# Helix 3 and Helix 4 Substitutions in a Minibinder Against a YhbY Family RNA-Binding Protein

## The covered surface of the target

The target was a YhbY family RNA-binding protein from Candidatus Bathyarchaeota archaeon. The surface covered by the binder has a nonpolar strip, formed by Leu9, Ile10 and Leu13 on helices, Leu17 in a loop, and Leu45 and Tyr83 on strands. Charged residues surround it: Arg5, Glu6, Lys12 and Asp42 on helices, and Asp16, Lys18, Glu44 and Glu85 in loops. His43 also lies at this site. A binder therefore meets both greasy and charged ground here.

Target sequence: MLTPREKKLIKKLSHDLKPLIRIGKNGVTPATIANIDKALNDHELIKIKYLEHKDQKNTLTRQITEETGSELINRIGNTIVLYREGPHQKRETHPTKKQTKTRR

The binder was an 89-residue minibinder that used its helices 3 and 4 for contact.

Starting design: MSEEKKKQILALIEEYRAAVAGTGGNKDAVERLSDELIARAAKLLSPRLARKMKRYYAFLKRLWRAQGRKNPMAFAQNVVNIVEFIINQ

A model of the two together, with the target as the first chain:
Amino acid sequence: MLTPREKKLIKKLSHDLKPLIRIGKNGVTPATIANIDKALNDHELIKIKYLEHKDQKNTLTRQITEETGSELINRIGNTIVLYREGPHQKRETHPTKKQTKTRR
Amino acid sequence: MSEEKKKQILALIEEYRAAVAGTGGNKDAVERLSDELIARAAKLLSPRLARKMKRYYAFLKRLWRAQGRKNPMAFAQNVVNIVEFIINQ
């Protein structure tokens, strides 16, 4: 969770990002969520543009942040900026493997 | 942080700005100068602040490289934004 000062810095760092993901006619589908999840894993900070569903931006953005566990950094027009801390940010994650490793 | 060390880091920032301006936007040169600024500033910071600065710099650099290292001058400004954020803690 970012402090207000950290969020302000992150917002500055996002200024020159290009939209990586665009939300089109299909809206927010499981494939959309999977793409956003992968993008957050790869980049931690991403910009998303709504090409469609502009009336529903607030609801769809809430769905995205809830389902991906991301934080809304900024919203300008039809563009949102999302942040999710990845393994590169934390030392508390065990370097060799996660705790239990979920393998069965 | 002492006012004297803050003043020294501000001088490092100005040296960095001049050097970056001289690169003509060469992304390899900008990256090298940025690594050097962070290393030099880290020597003037407490271990806690140096670590925090390096974490933000590592994040910024990953972001920039993931987008093909486009716009190295904007990247350089963001390096300064990080260092200024740290010294004003």

In this design, the binder's Tyr56, Phe59 and Leu63 on helix 3 lay against the nonpolar strip, and its Arg62 formed a salt bridge with the target's Glu44. On helix 4, the binder's Asn78, Ile82 and Phe85 covered the target's Leu13, Leu9 and the Arg5–Glu6–Leu9 patch. Every structure and every change in binding described here was computed by a model; none was measured at the bench.

## The centre of helix 3

The first step was F59L + L60I, at neighbouring positions in the middle of helix 3. The binder's Phe59 covered the target's Ile10, Leu13, Glu44, Leu45 and Tyr83, while Leu60 only grazed Leu13. Predicted affinity rose sharply, and both substitutions were carried forward. Leu59 kept only the contact with the target's Glu44, whereas Ile60 now sat firmly against Leu13. That new nonpolar contact may have helped, but the contacts alone do not explain so large a gain.

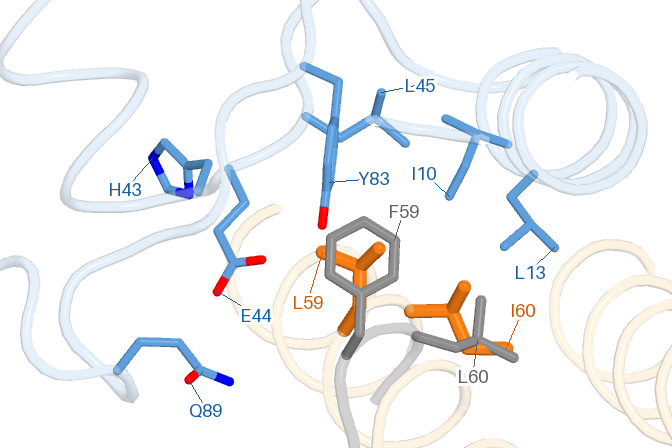
F59L and L60I near the target's Leu13, Glu44, Leu45 and Tyr83, with the old side chains in gray, the new ones in orange and the target's residues in blue. Throughout, dashed lines are the polar contacts of just the one model drawn; some don't hold up in repeat predictions, and the text doesn't count them.

## Position 56 and the face of helix 4

The next step, Y56W + N78L, changed one residue on each contact helix. The binder's Tyr56 hydrogen-bonded to the target's Glu6 and lay against Leu9 and Ile10; its Asn78 contacted Leu13. The pair was predicted to bind much worse, and the working design was kept. Trp56 still covered Leu9 and Ile10 and added Tyr83, but lost the hydrogen bond to Glu6, while Leu78 kept its contact with Leu13. Tryptophan's extra bulk may have fitted poorly, though the contacts do not settle the matter.

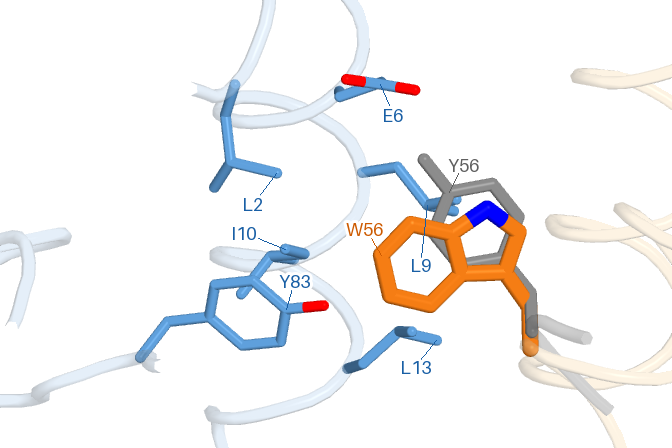
Y56W near the target's Glu6, Leu9, Ile10 and Tyr83.

Four positions changed together in Y56N + I60K + Q67D + I82F. In the working design, the binder's Tyr56 had the contacts just described, Ile60 and Ile82 both lay against the target's Leu13, and Gln67 hydrogen-bonded to the backbone of Lys18. Predicted binding was far weaker, so none of the four was kept. The model placed the binder differently: Asn56 hydrogen-bonded to the target's Glu44, Lys60 formed a salt bridge with that same residue, Asp67 hydrogen-bonded to Thr3 but lay near the like-charged Glu6, and Phe82 met Pro87. Putting polar or charged groups at positions 56 and 60 probably cost nonpolar contact, but the four effects cannot be separated.

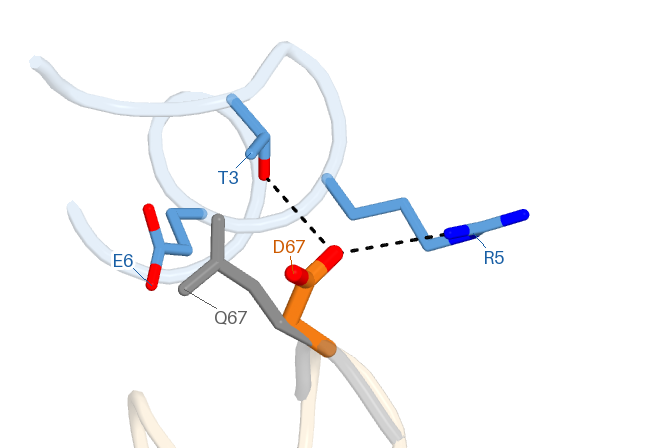
Q67D near the target's Thr3, Arg5 and Glu6, with the old binder laid onto the new pose.

## Positions 59 and 63 against the strand edge

The following step was L10E + Y56F + L59M + L63N. The binder's Leu10, on helix 1, had no steady contact with the target. Its Tyr56 still touched Glu6, Leu9 and Ile10, its Leu59 touched Glu44, and its Leu63 covered Leu17, His43 and Leu45. The combination was predicted to strengthen binding, a clear gain, and all four substitutions entered the working design. Glu10 remained without a steady contact, and Phe56 kept Leu9 and Ile10 without the hydrogen bond. Met59 reached Glu44, Leu45 and Tyr83. Asn63 stayed against Leu17 and His43 while hydrogen-bonding to His43 and to the backbones of His43 and Leu45. The binder's Arg62 also gained a hydrogen bond to the backbone of the target's Asp42, and Gln67 a contact with Leu17. A likely contributor is Asn63, whose polar side chain can satisfy exposed backbone groups as leucine cannot.

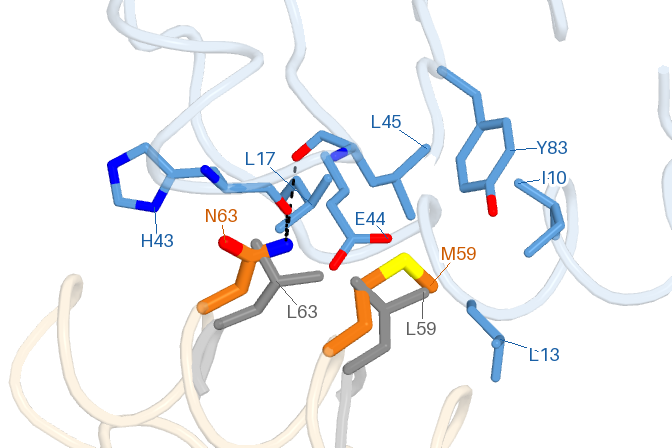
L59M and L63N near the target's Leu17, His43, Glu44, Leu45 and Tyr83.

M59F + I60M + A74L + F85A came next. The binder's Met59 contacted the target's Glu44, Leu45 and Tyr83, Ile60 contacted Leu13, Ala74 made only a slight contact with Asp16, and Phe85 covered Arg5, Glu6 and Leu9. The variant was predicted to bind much worse and was set aside. The pose shifted: Phe59 now met Leu17 and Leu45, Met60 kept Leu13, Leu74 had no steady contact, and Ala85 retained only Arg5. The binder's Arg55 lost its salt bridge with Glu85 and its hydrogen bond to Tyr83. Alanine is too small to replace phenylalanine's nonpolar surface, which may explain part of the loss.

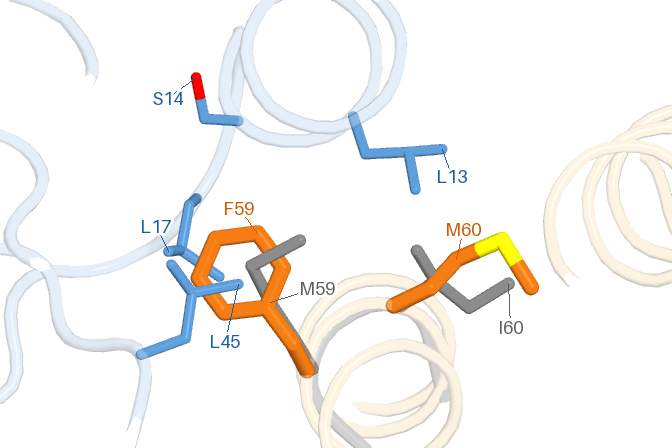
M59F and I60M near the target's Leu13, Leu17 and Leu45, with the old binder laid onto the new pose.

## The charged start of helix 3

K52L + R55Q removed two positive charges. The binder's Lys52 formed a salt bridge with the target's Glu6. Its Arg55 formed salt bridges with Glu44 and Glu85, hydrogen-bonded to Tyr83 and lay against Glu85. Predicted affinity hardly moved, and the working design stayed as it was. Leu52 made only a slight contact with Glu6, and Gln55 lay against Gln89 instead. These salt bridges therefore seem to have added little to predicted binding.

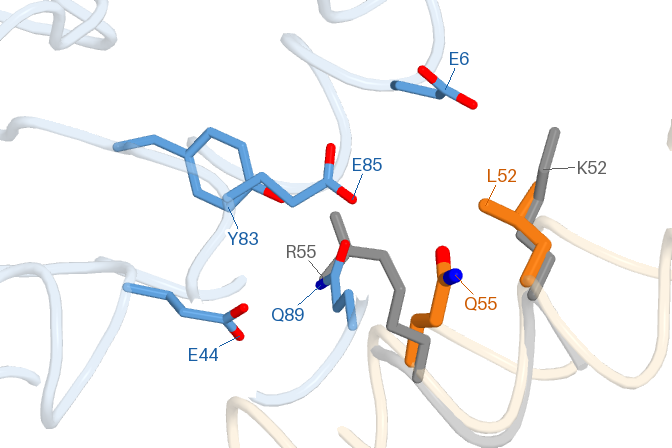
R55Q and K52L near the target's Glu6, Glu44, Tyr83, Glu85 and Gln89.

In F56Y + N81Y, a hydroxyl returned to position 56 and an aromatic ring was placed on helix 4. The binder's Phe56 covered the target's Leu9 and Ile10, and its Asn81 made slight contact with Leu9 and Lys12. Predicted binding was about as strong as before, and neither substitution was adopted. Tyr56 covered the same two residues, while Tyr81 lay against Lys12. Both aromatic residues at position 56 can supply nonpolar surface, which fits the unchanged result.

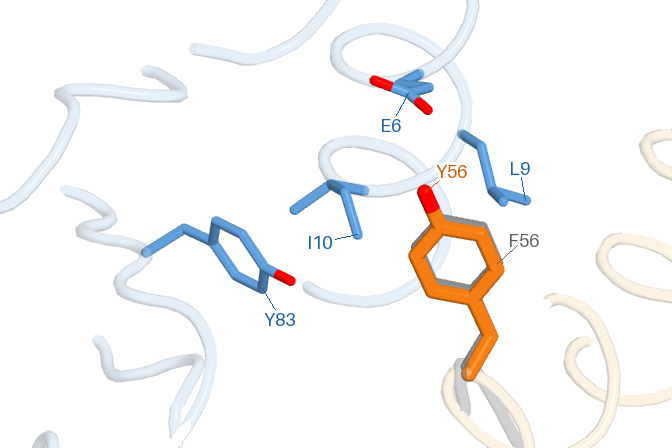
F56Y near the target's Glu6, Leu9, Ile10 and Tyr83.

## Arg55 and Phe85 at the two sides of the interface

The step R55I + F85K changed one position on each contact helix. The binder's Arg55 had its contacts with the target's Glu44, Tyr83 and Glu85, and Phe85 covered Arg5, Glu6 and Leu9. Predicted affinity fell steeply, leaving the working design in place. The model gave no reliable placement for this variant, so its new contacts cannot be read. A positive lysine near the target's Arg5 is a plausible problem, but the pair does not isolate it.

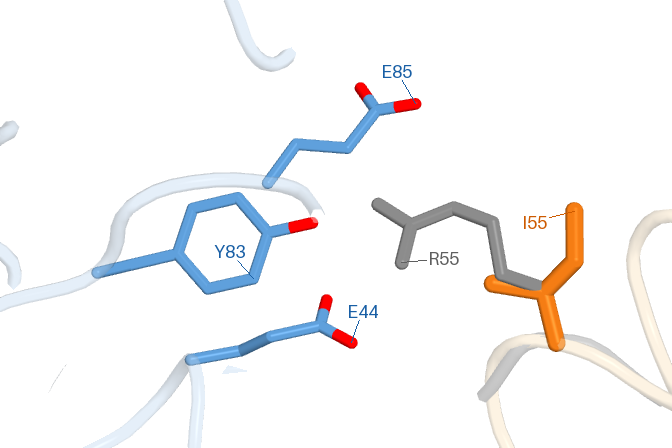
R55I near the target's Glu44, Tyr83 and Glu85, with the variant laid onto the earlier design's pose.

R55Y + A66H + Q67F + F85E followed. The binder's Arg55 and Phe85 had the contacts given above, Ala66 only skimmed the target's His43, and Gln67 touched Leu17 and Lys18 while hydrogen-bonding to the backbone of Lys18. This version was predicted to bind worse, and the working design was retained. Tyr55 hydrogen-bonded to Glu44 and Tyr83, His66 lay against His43, and Phe67 met Lys18 and Leu20. Glu85 formed a salt bridge with Arg5 and still touched Leu9, but the binder's Asn63 lost its hydrogen bonds to His43 and that residue's backbone. The new salt bridge may not have repaid the loss of an aromatic side chain at position 85, although four changes were made at once.

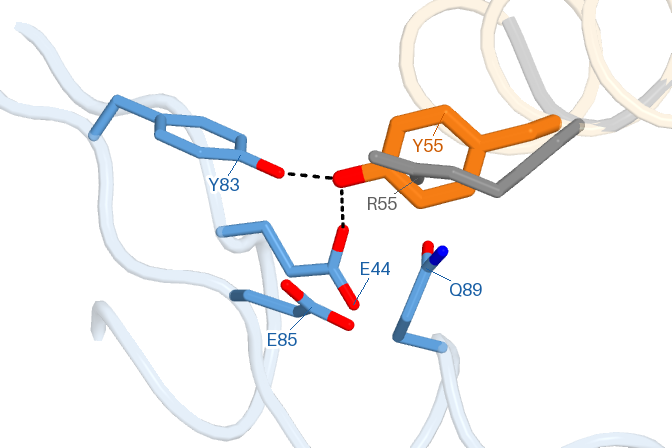
R55Y near the target's Glu44, Tyr83, Glu85 and Gln89.

R55Y + M59W + K70D + F85K was tried next. The binder's Arg55 and Phe85 were as before, Met59 covered the target's Glu44, Leu45 and Tyr83, and Lys70, in a loop, lay near the like-charged Lys18. Predicted binding was much weaker, so nothing was carried forward. Tyr55 hydrogen-bonded to Glu44 and Tyr83, Trp59 kept only Leu45, and Asp70 had no steady contact. Lys85 touched Leu9 but lay near Arg5. Repulsion between those two positive charges is a reasonable partial explanation.

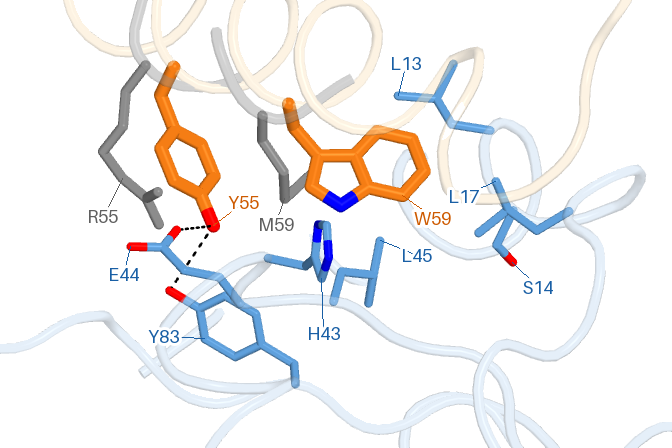
M59W and R55Y near the target's Leu17, His43, Glu44, Leu45 and Tyr83.

In Q67V + F85R, the binder's Gln67 began with its contacts to the target's Leu17 and Lys18, and Phe85 with Arg5, Glu6 and Leu9. The pair was predicted to weaken binding severely and was rejected. Val67 made no steady contact with the target, and the binder's Asn63 no longer touched Leu17. Arg85 lay against Arg5 and Leu9. As both arginines are positively charged, repulsion may again have contributed, alongside the contacts lost at position 67.

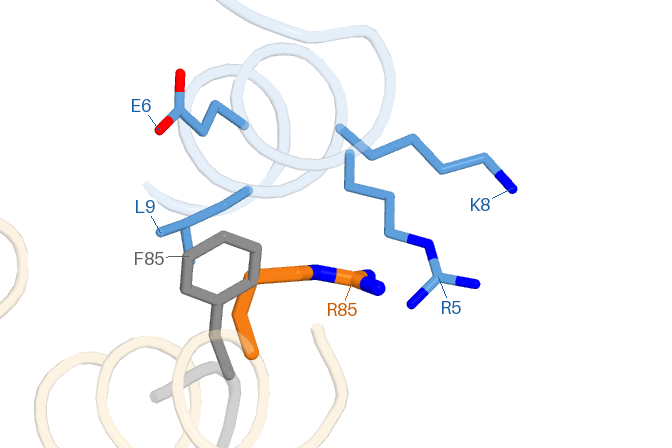
F85R near the target's Arg5, Glu6, Lys8 and Leu9.

K52I + F85A took away the binder's Lys52, with its salt bridge to the target's Glu6, and Phe85, with its cover over Arg5, Glu6 and Leu9. Predicted affinity dropped by a large margin, and the working design was unchanged. Ile52 had no steady contact, and Ala85 kept only Leu9. Since K52L had been tolerated beside R55Q, the small alanine is the likelier culprit, though not a proven one.

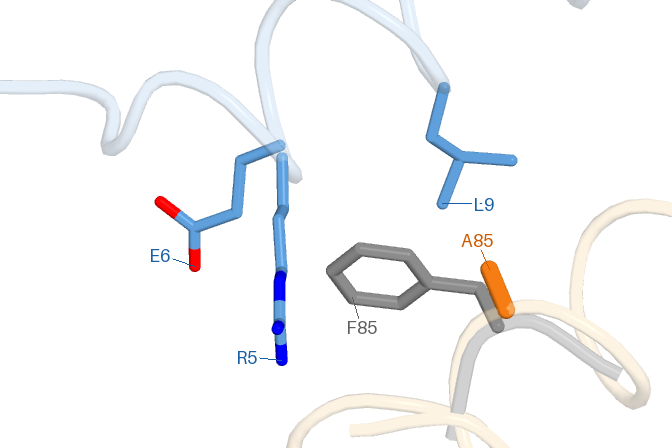
F85A near the target's Arg5, Glu6 and Leu9.

## The Lys18 loop and the helix 3 rim

M1P + Q67E combined a terminal change with one at the Lys18 loop. The binder's Met1 had no steady contact, while Gln67 touched the target's Leu17 and Lys18 and hydrogen-bonded to the backbone of Lys18. Predicted binding was essentially level, and the working design was kept. Pro1 also made no steady contact. Glu67 preserved the backbone hydrogen bond and the contact with Lys18, which may be why this polar replacement was tolerated.

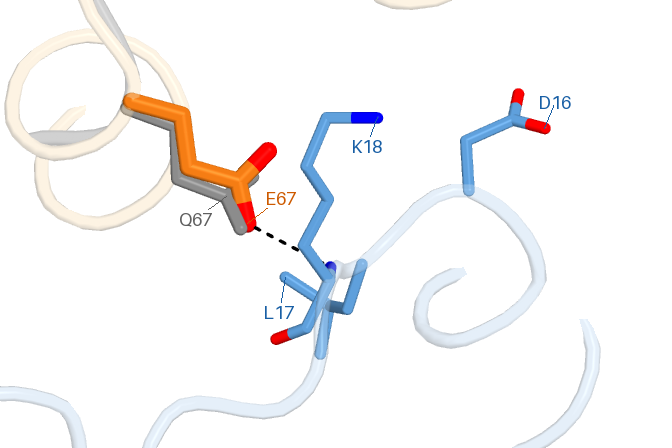
Q67E near the target's Asp16, Leu17 and Lys18.

With F56M + R62V, the step returned to helix 3. The binder's Phe56 covered the target's Leu9 and Ile10, and its Arg62 formed a salt bridge with Glu44 and a hydrogen bond to the backbone of Asp42. The model predicted no real change in affinity, and the original pair stayed. Met56 held on to Leu9, while Val62 made only slight contact with Asp42 and His43. Nonpolar surface at position 56 appears to have been enough, and the polar contacts of Arg62 dispensable.

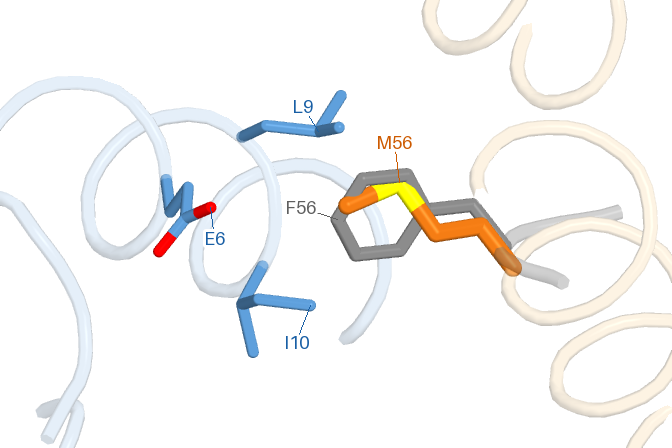
F56M near the target's Glu6, Leu9 and Ile10.

R55Y + F85Y placed tyrosine at both positions. The binder's Arg55 had its salt bridges with the target's Glu44 and Glu85 and its hydrogen bond to Tyr83; Phe85 covered Arg5, Glu6 and Leu9. Predicted binding stayed much the same, and the working design was not altered. Tyr55 kept the hydrogen bond to Tyr83 and touched Gln89. Tyr85 covered the same three residues as Phe85, consistent with a need for an aromatic ring there.

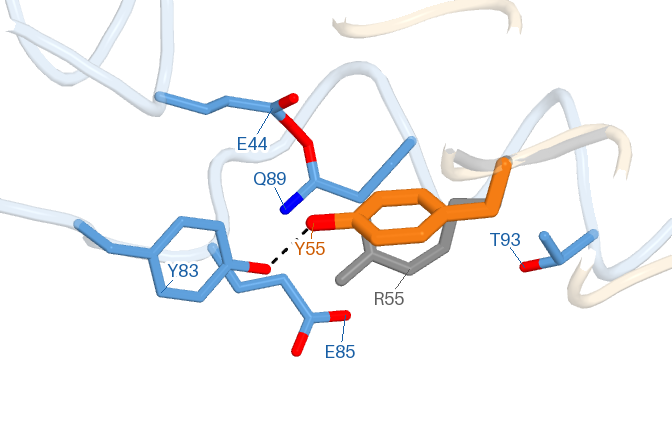
R55Y near the target's Glu44, Tyr83, Glu85 and Gln89, with the old binder laid onto the new pose.

K52L + F56L + R62K + A66S touched four helix 3 positions. The binder's Lys52 paired with the target's Glu6, Phe56 covered Leu9 and Ile10, Arg62 bridged Glu44 and the backbone of Asp42, and Ala66 was at the margin of His43. The predicted effect was negligible, and none was adopted. Leu52 had no steady contact, and Leu56 touched Leu9 and Ile10 only lightly. Lys62 kept the hydrogen bond to the backbone of Asp42, and Ser66 stayed marginal. These mostly modest changes in size and charge seem to fall within what the rim allows.

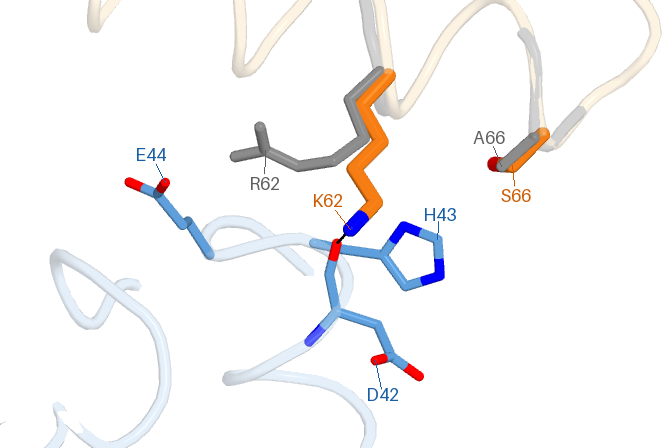
R62K and A66S near the target's Asp42, His43 and Glu44.

K52Y + Q67W + I82Q + F85V changed both contact helices. The binder's Lys52 paired with the target's Glu6, Gln67 held the Leu17–Lys18 loop, Ile82 lay against Leu13, and Phe85 covered Arg5, Glu6 and Leu9. The variant was predicted to bind far worse, and the working design stood. Its placement was too uncertain for any new contact to be trusted. Losing the aromatic ring at position 85 and nonpolar surface at position 82 may both have mattered, but nothing here separates them.

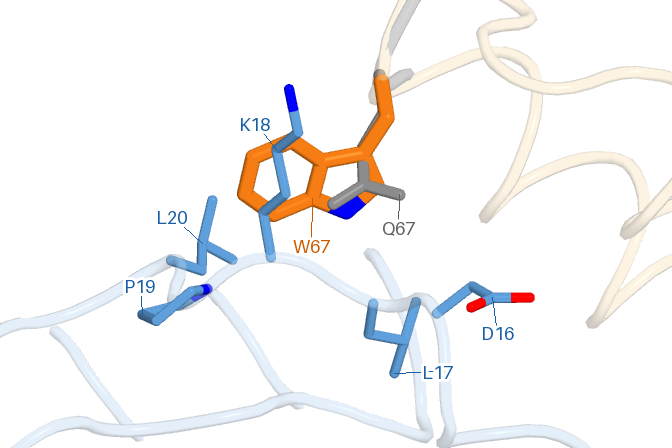
Q67W near the target's Asp16, Leu17, Lys18, Pro19 and Leu20, with the variant laid onto the earlier design's pose.

## The final interface

The best design overall was the one produced by L10E + Y56F + L59M + L63N on top of F59L + L60I. Relative to the start it carries L10E, Y56F, F59M, L60I and L63N, and it is predicted to bind much better.

Final design: MSEEKKKQIEALIEEYRAAVAGTGGNKDAVERLSDELIARAAKLLSPRLARKMKRFYAMIKRNWRAQGRKNPMAFAQNVVNIVEFIINQ

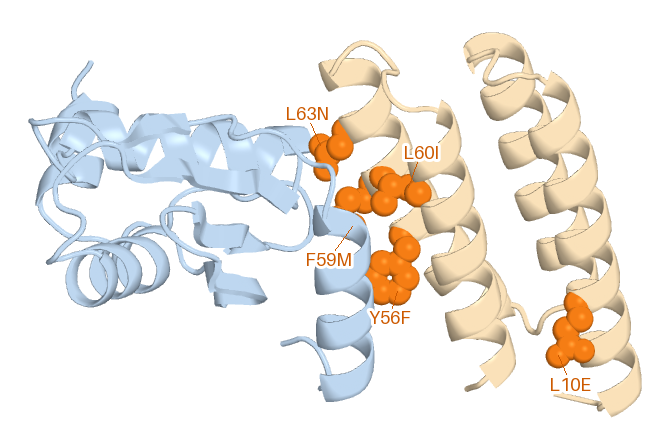
The whole final complex, with the target in pale blue, the binder in pale orange and the side chains that differ from the start as orange spheres.

## What this target wants from a binder

The predictions favor a nonpolar core with polar groups placed where they can reach the target's backbone. Position 85 gives the most consistent signal. Phenylalanine and tyrosine both served over the target's Arg5, Glu6 and Leu9, while every combination carrying alanine, valine, glutamate, lysine or arginine there was predicted to bind worse. None of those was tested alone, but an aromatic side chain is the favored choice, and positive charge beside Arg5 is best avoided.

Position 56 wants nonpolar surface against Leu9 and Ile10. Phenylalanine, tyrosine, methionine and leucine all held up; tryptophan and asparagine appeared only in weaker combinations. Met59 and Ile60 are the favored pair in the centre, facing Leu45, Tyr83 and Leu13, though their separate contributions are unknown. At position 63, asparagine is favored for its hydrogen bonds around His43 and Leu45.

Position 67 suits glutamine or glutamate, which can hydrogen-bond to the backbone of Lys18. Valine, phenylalanine, tryptophan and aspartate came only with losses, always alongside other changes. Asn78 and Ile82 are sensibly kept, since their replacements were never seen without a predicted loss, but the evidence is equally entangled.

The charged rim is more forgiving. Leucine at position 52, glutamine or tyrosine at 55, and valine or lysine at 62 each appeared in a variant predicted to bind about as well. Salt bridges with Glu6, Glu44 and Glu85 therefore look optional, and the predictions favor securing the nonpolar core and the Asn63 and Gln67 hydrogen bonds first.